The target is 6-O-methylguanine DNA methyltransferase from the Bacteroidota/Chlorobiota group.

Target sequence: MADSDFYRRVWAVVERIPAGCVATYGDIAEYLGRRSAARTVGWALNAAAGTAVPCHRVVNRNGVLTGKRFFETPTVMEERLRSEDVQFTGDDQVALDAHRWVPLDELPPPGTPLPLESVEDVPESGK

Starting minibinder: NERREEIEELYEIAMGTFKARSDEIMAYVEENGASEEYKEDVDDALMDLSGQLHEFFRELLAAQ

Here is the predicted structure of the unmutated complex.
Amino acid sequence: MADSDFYRRVWAVVERIPAGCVATYGDIAEYLGRRSAARTVGWALNAAAGTAVPCHRVVNRNGVLTGKRFFETPTVMEERLRSEDVQFTGDDQVALDAHRWVPLDELPPPGTPLPLESVEDVPESGK
Amino acid sequence: NERREEIEELYEIAMGTFKARSDEIMAYVEENGASEEYKEDVDDALMDLSGQLHEFFRELLAAQ
């Protein structure tokens, strides 16, 4: 399916975000050629919950932790980011200017294959 | 228990329905020439609502 291939590409980008950095859903979607697909990036990350993919490093365009409810508790995402020395400007909002990692600036040109190293094709419901 | 299994089934239906309707909403805004900023705002709102729906079912299961 086009969505499952897109999900795997999202995961490949996200696993390359360094600790102490965050990326936005929109910047990931833009790098993958689908700027309007920020929501689909979010679905892909929710599907990777419980894997080694660092889903906690992805925030919305304002630095807000819109994905926090998909973690074990609503505070887990913030706790992980703080343990990586990510600064916050308010409740559930990171200091995006200080921590933003933009895939177009950091990764090979769009369309370059990025191997997915940490996630296999295993149904999440069967976990 | 039967109640937990029913709740898990309802969760899959609700999340799947929400995802399908979210896709329709985005198709509508795109067909009507929405700005990139507006589309991102709608995406953010839909993701937040999906998280609230997810949390509702998590709390319902925890109460069993």

All structures and changes in binding here are computed predictions, not measurements.

## Variant 1

Q: With binder mutations Phe18 to Tyr and Ser22 to Thr, is binding tightened or loosened?

A: Seemingly neither, in the prediction. On the binder's first helix, either ring at 18 rests against target Trp43. Thr22 only grazes target Arg39, where serine packs more closely. The starting design remains the baseline.

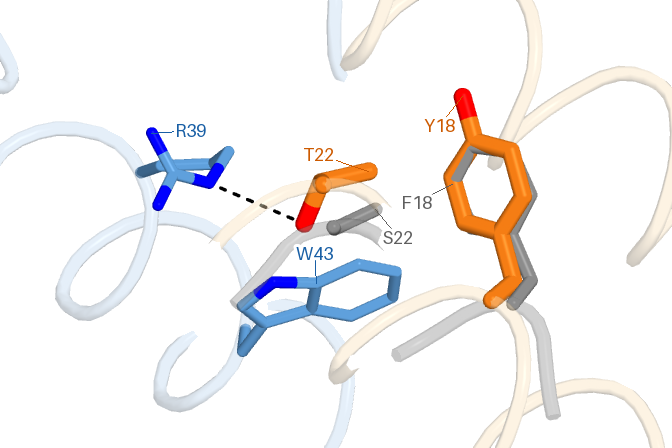
Phe18 to Tyr and Ser22 to Thr beside target Arg39 and Trp43, with old side chains gray, new ones orange and target residues blue. These views use one predicted model apiece and draw its polar contacts as dashes; only those that persist from model to model count as bonds in the text.

## Variant 2

Q: What happens with Glu40 to Pro, Asp43 to Phe and Asp44 to Pro?

A: Predicted binding decreases, so the baseline stays. These second-helix acids meet target Arg39, Asn60 and Arg61, and the variant has no reliable bound structure. Lost salt bridges and helix disruption by proline are both plausible causes.

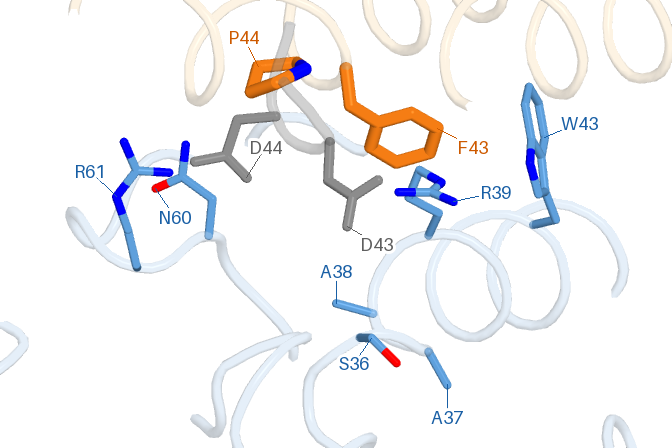
Asp43 to Phe and Asp44 to Pro near target Arg39, Asn60 and Arg61.

## Variant 3

Q: Tighter or looser after Lys19 to Ile, Ser22 to Trp and Asp44 to Thr?

A: Looser, as modelled, and none is kept. In the baseline, Lys19 hydrogen-bonds to target Tyr7, Ser22 touches target Arg39, and Asp44 engages target Asn60 and Arg61. Lost polar contacts or a crowded tryptophan could be responsible, but the new placement is too uncertain to tell.

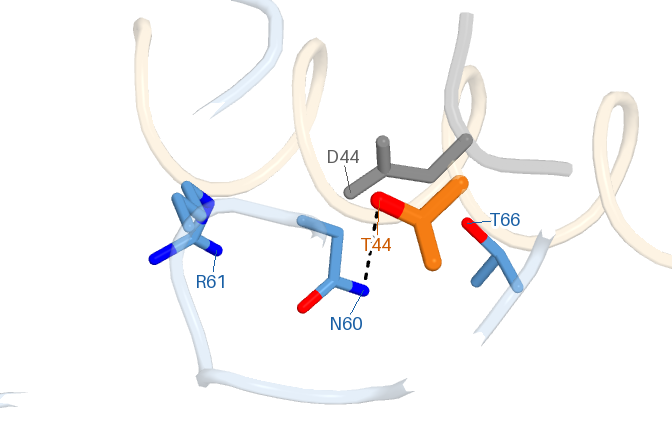
Asp44 to Thr near target Asn60, Arg61 and Thr66.

## Variant 4

Q: Do Phe18 to Leu, Met47 to Gly and Gly51 to Asp improve binding, or are they a liability?

A: They are a predicted liability and are dropped. The mutations remove the ring against target Trp43 and the methionine against target Tyr25 and Arg39. Lost packing may matter, though no dependable complex emerges to confirm it.

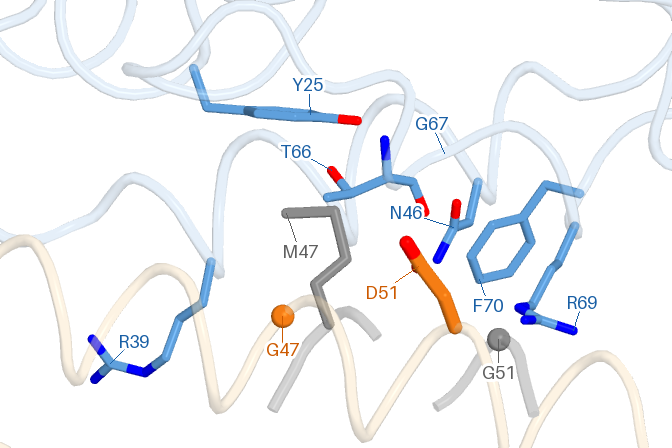
Met47 to Gly and Gly51 to Asp near target Tyr25, Arg39, Arg69 and Phe70.

## Variant 5

Q: Is Glu40 to Leu likely to make the binder stickier?

A: No, predicted binding is about the same, and the baseline stands. Leucine lies against target Arg61 as glutamate does, suggesting that this contact does not require a negative charge.

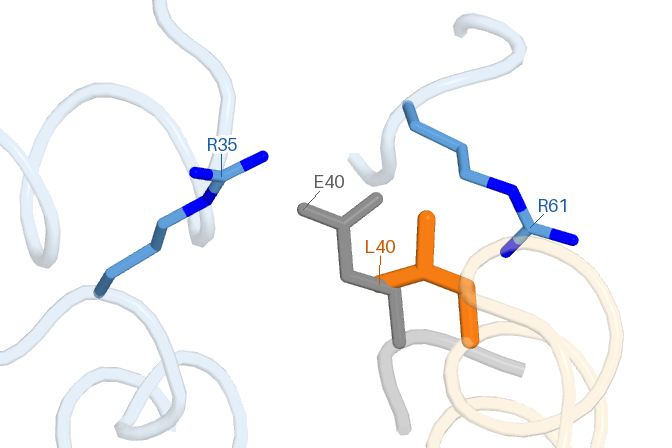
Glu40 to Leu beside target Arg35 and Arg61.

## Variant 6

Q: Do Asp43 to Thr and Met47 to Phe tighten or loosen the modelled complex?

A: Neither, so both are left behind. Thr43 still touches target Arg39 but cannot form the salt bridge. Phe47 keeps target Tyr25 and trades target Arg39 for Gly42, Thr66 and Gly67, without a net benefit for the pair.

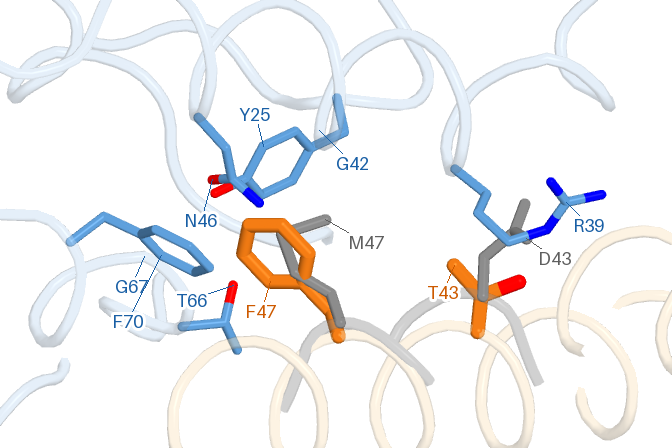
Asp43 to Thr and Met47 to Phe near target Tyr25, Arg39, Gly42 and Thr66.

## Variant 7

Q: With Asp43 to Asn, is binding tightened or loosened?

A: Neither, by the look of the prediction, and the baseline holds. The salt bridge to target Arg39 becomes simple packing, while a few contacts shift elsewhere. That charge pair appears dispensable.

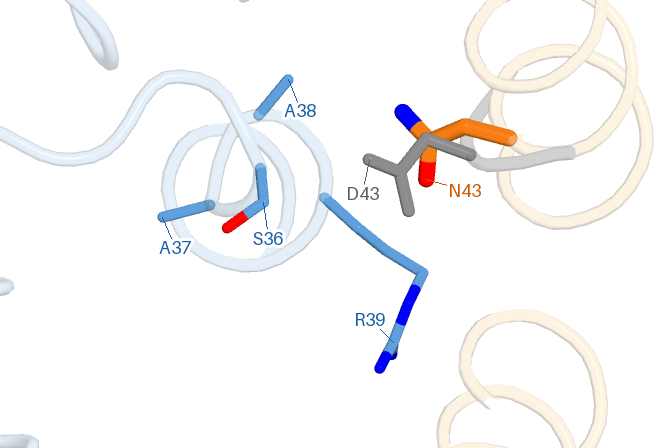
Asp43 to Asn beside target Ser36, Ala37, Ala38 and Arg39.

## Variant 8

Q: What happens to binding with Glu37 to Gln?

A: Computed binding stays put, as does the baseline. Either side chain only brushes target Arg61, so there is probably little to lose by removing the charge.

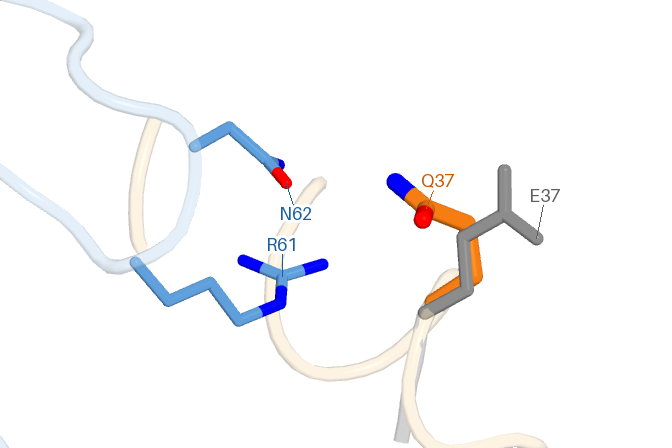
Glu37 to Gln near target Arg61 and Asn62, with the old binder overlaid on the new pose.

## Variant 9

Q: Tighter or looser after Asp43 to Lys and His54 to Trp?

A: Looser is the prediction, and both are discarded. Lysine may repel target Arg39, which aspartate attracts, and tryptophan may be too bulky where His54 meets target Phe70. Without a trustworthy structure, neither cause is established.

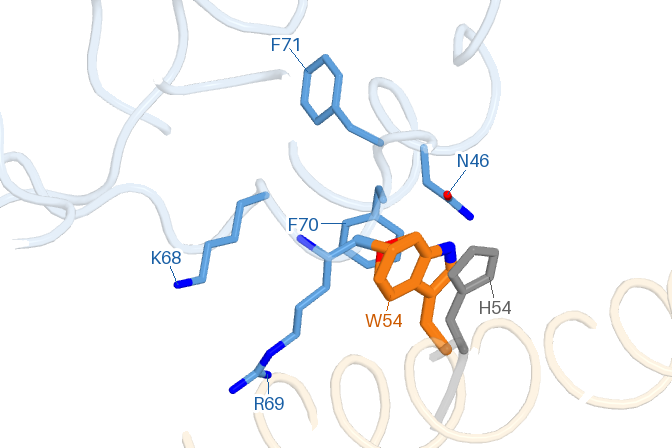
His54 to Trp near target Arg69, Phe70 and Phe71.

## Variant 10

Q: Do Glu30 to His and Glu40 to Asp improve binding, or are they a liability?

A: They are predicted to be neutral and are not kept. His30 loses a faint contact with target Ser36. The shorter Asp40 still reaches target Arg61 and adds a backbone hydrogen bond to it.

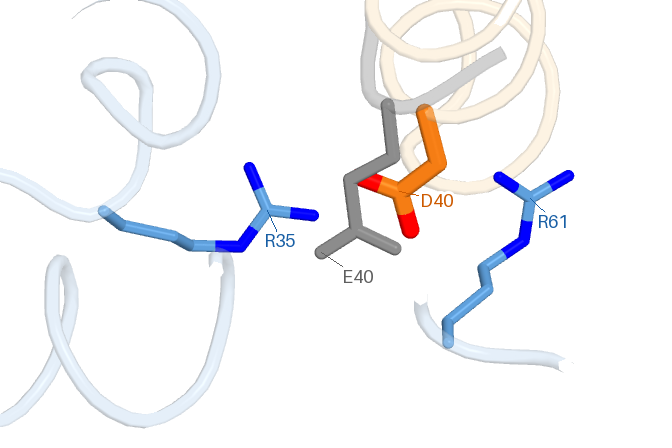
Glu40 to Asp beside target Arg35 and Arg61.

## Variant 11

Q: Are Glu8 to Lys and Gln52 to Tyr likely to make the binder stickier?

A: Yes, it is predicted to be stickier, and both enter the baseline. Tyr52 retains glutamine's packing against target Arg69 and adds a hydrogen bond; an aromatic ring with a hydroxyl suits arginine's flat, polar tip. Position 8 has no lasting target contact either way, so tyrosine is the likelier contributor, though it is not tested alone.

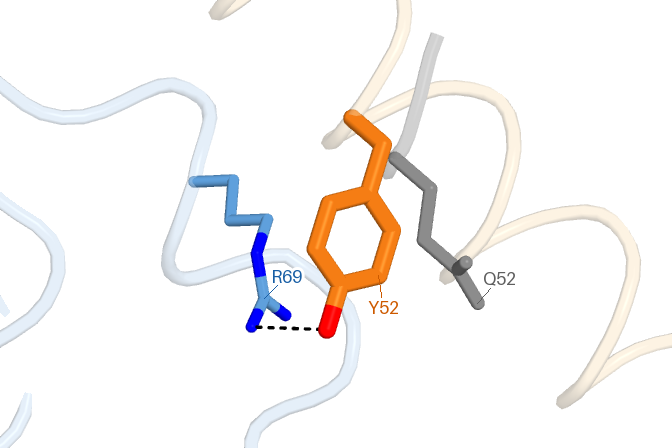
Gln52 to Tyr beside target Arg69.

## Variant 12

Q: Do Tyr11 to Phe, Met47 to Ile and Glu55 to Arg tighten or loosen the modelled complex?

A: Neither, and variant 11 remains the baseline. Phe11 loses a marginal contact with target Phe70, while Ile47 keeps target Tyr25 and adds target Arg39. Arg55 exchanges a salt bridge with target Arg69 for hydrogen bonds to the backbone of target Phe71 and Glu72. Gains and losses may cancel.

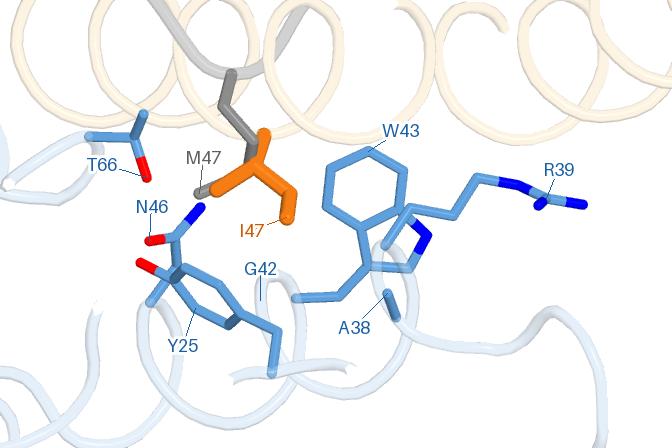
Met47 to Ile near target Tyr25, Arg39 and Trp43.

## Variant 13

Q: With Asp43 to Tyr, Met47 to Leu and Asp48 to Trp, is binding tightened or loosened?

A: Seemingly neither, as computed, so none carries forward. Salt bridges to target Arg39 and Arg69 give way to packing: Tyr43 against target Ala38 and Arg39, and Trp48 against target Val64, Thr66 and Lys68. Leu47 adds target Gly42 and Trp43. The extra packing may merely offset the lost charge pairs.

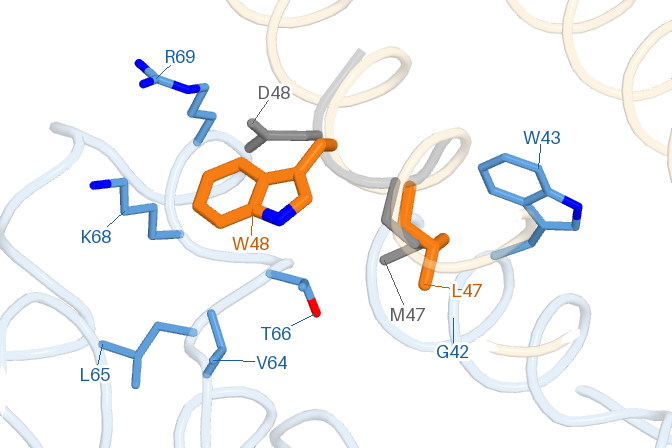
Met47 to Leu and Asp48 to Trp near target Trp43, Val64, Thr66 and Lys68.

## Variant 14

Q: What happens with Met47 to Gln, Ser50 to Arg and Tyr52 to Asp?

A: Predicted binding falls sharply, and the baseline stays. The replaced residues contact target Tyr25, Trp43 and Arg69, respectively. Arginine may crowd the space serine occupies, and aspartate cannot supply tyrosine's ring, but the variant cannot be placed reliably enough to check.

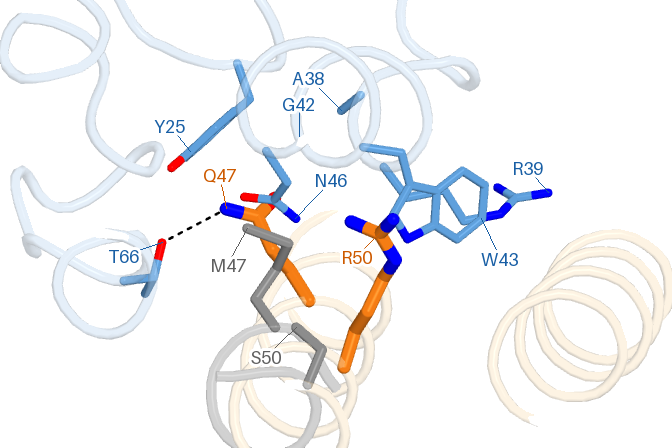
Met47 to Gln and Ser50 to Arg near target Tyr25, Arg39 and Trp43.

## Variant 15

Q: Tighter or looser after Asp44 to Glu, Asp48 to Glu and Leu53 to Ile?

A: Much tighter in the prediction, and this becomes the baseline. Glu44 trades a hydrogen bond to target Asn60 for one to the backbone of target Arg61, packing against both. Glu48 keeps the salt bridge to target Arg69 and also reaches target Thr66. Position 53 makes no steady target contact before or after.

Elsewhere, binder Glu36 gains a salt bridge to target Arg35, although binder Lys39 brings a like charge close to it. The longer acids plausibly improve the fit, but no mutation can be credited individually.

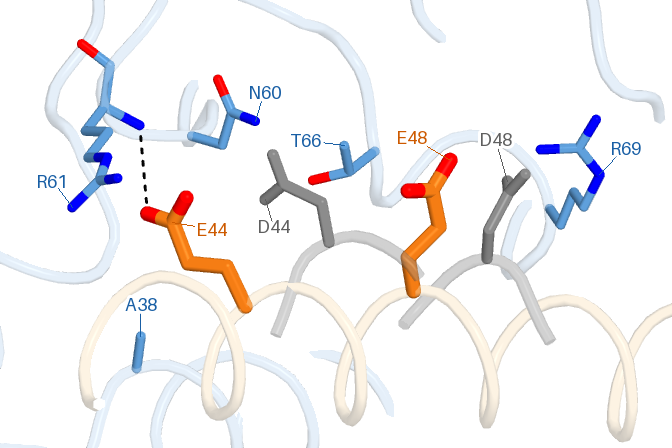
Asp44 to Glu and Asp48 to Glu near target Asn60, Arg61, Thr66 and Arg69.

## Variant 16

Q: Does Met47 to Tyr improve binding, or is it a liability?

A: It improves predicted binding and joins the baseline. Like methionine, tyrosine contacts target Tyr25, Arg39 and Gly42. It gives up target Thr66, gains target Trp43, Gly67 and Phe70, and hydrogen-bonds to target Asn46. A broad ring with a polar tip seems to suit this site. The neutral result with Phe47 in variant 6 hints that the hydroxyl matters, though other residues differ there too.

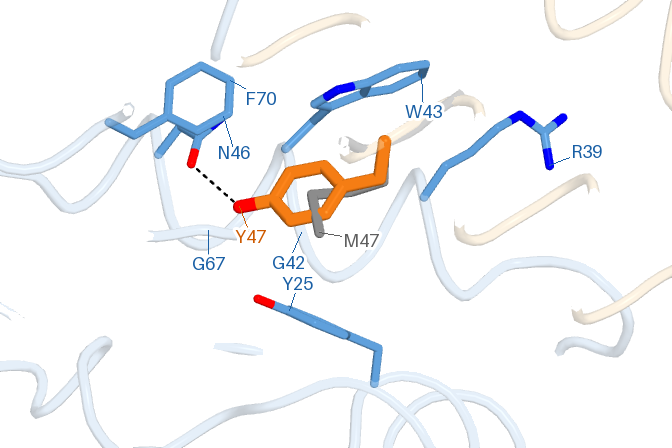
Met47 to Tyr among target Tyr25, Trp43, Asn46 and Phe70.

## Variant 17

Q: Are Met26 to Tyr and Glu40 to Lys likely to make the binder stickier?

A: No, it is expected to be less sticky, and neither is kept. Tyr26 stays against target Arg39 and adds a hydrogen bond to target Ser36, but Lys40 forfeits the salt bridge to target Arg61. Binder Phe18 also loses target Trp43, and binder Glu36 loses target Arg35. Since leucine and aspartate are tolerated at 40 earlier, positive charge may be the problem, though Tyr26 could also shift the fit.

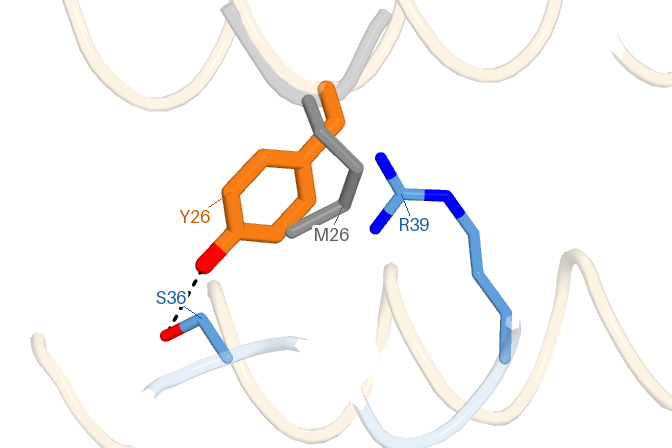
Met26 to Tyr beside target Ser36 and Arg39.

## What this target wants

The best design is variant 16, predicted to bind far better than the start. It carries Glu8 to Lys, Asp44 to Glu, Met47 to Tyr, Asp48 to Glu, Gln52 to Tyr and Leu53 to Ile.

Final sequence: NERREEIKELYEIAMGTFKARSDEIMAYVEENGASEEYKEDVDEALYELSGYIHEFFRELLAAQ

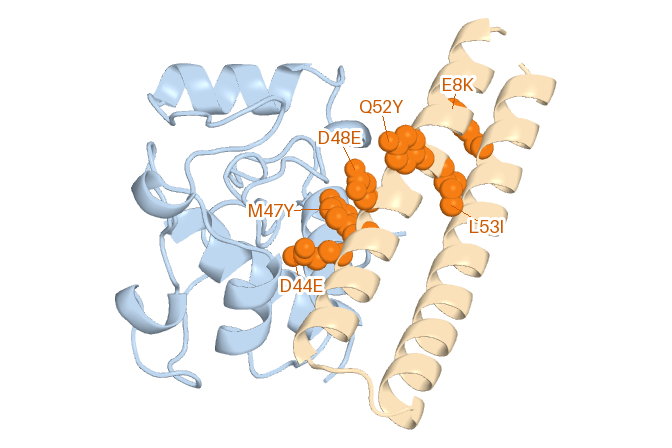
The final complex, with the target pale blue, the binder pale orange and side chains that differ from the start as orange spheres.

The predictions favor an acidic second helix facing the target's arginines, with tyrosines that both pack and hydrogen-bond. Binder Tyr47, reaching target Trp43 and Asn46, is the only gain isolated by a single mutation. Tyr52 against target Arg69, and glutamates at 44 and 48 near target Arg61 and Arg69, are favored as parts of combinations.

Supporting contacts come from binder Phe18 and Ser50 at target Trp43, binder Asp23 and Met26 at target Arg39, and binder His54 at target Phe70. Binder positions 37, 40 and 43 accept some uncharged replacements in the earlier baselines, so not every acid appears essential.

The predictions disfavor combinations that put proline in the second helix, lysine at 40 or 43 beside target arginines, glycine or glutamine at 47, aspartate at 51 or 52, or much bulkier side chains at 22, 50 or 54. Each of these warnings comes from several mutations made together, so individual blame remains uncertain.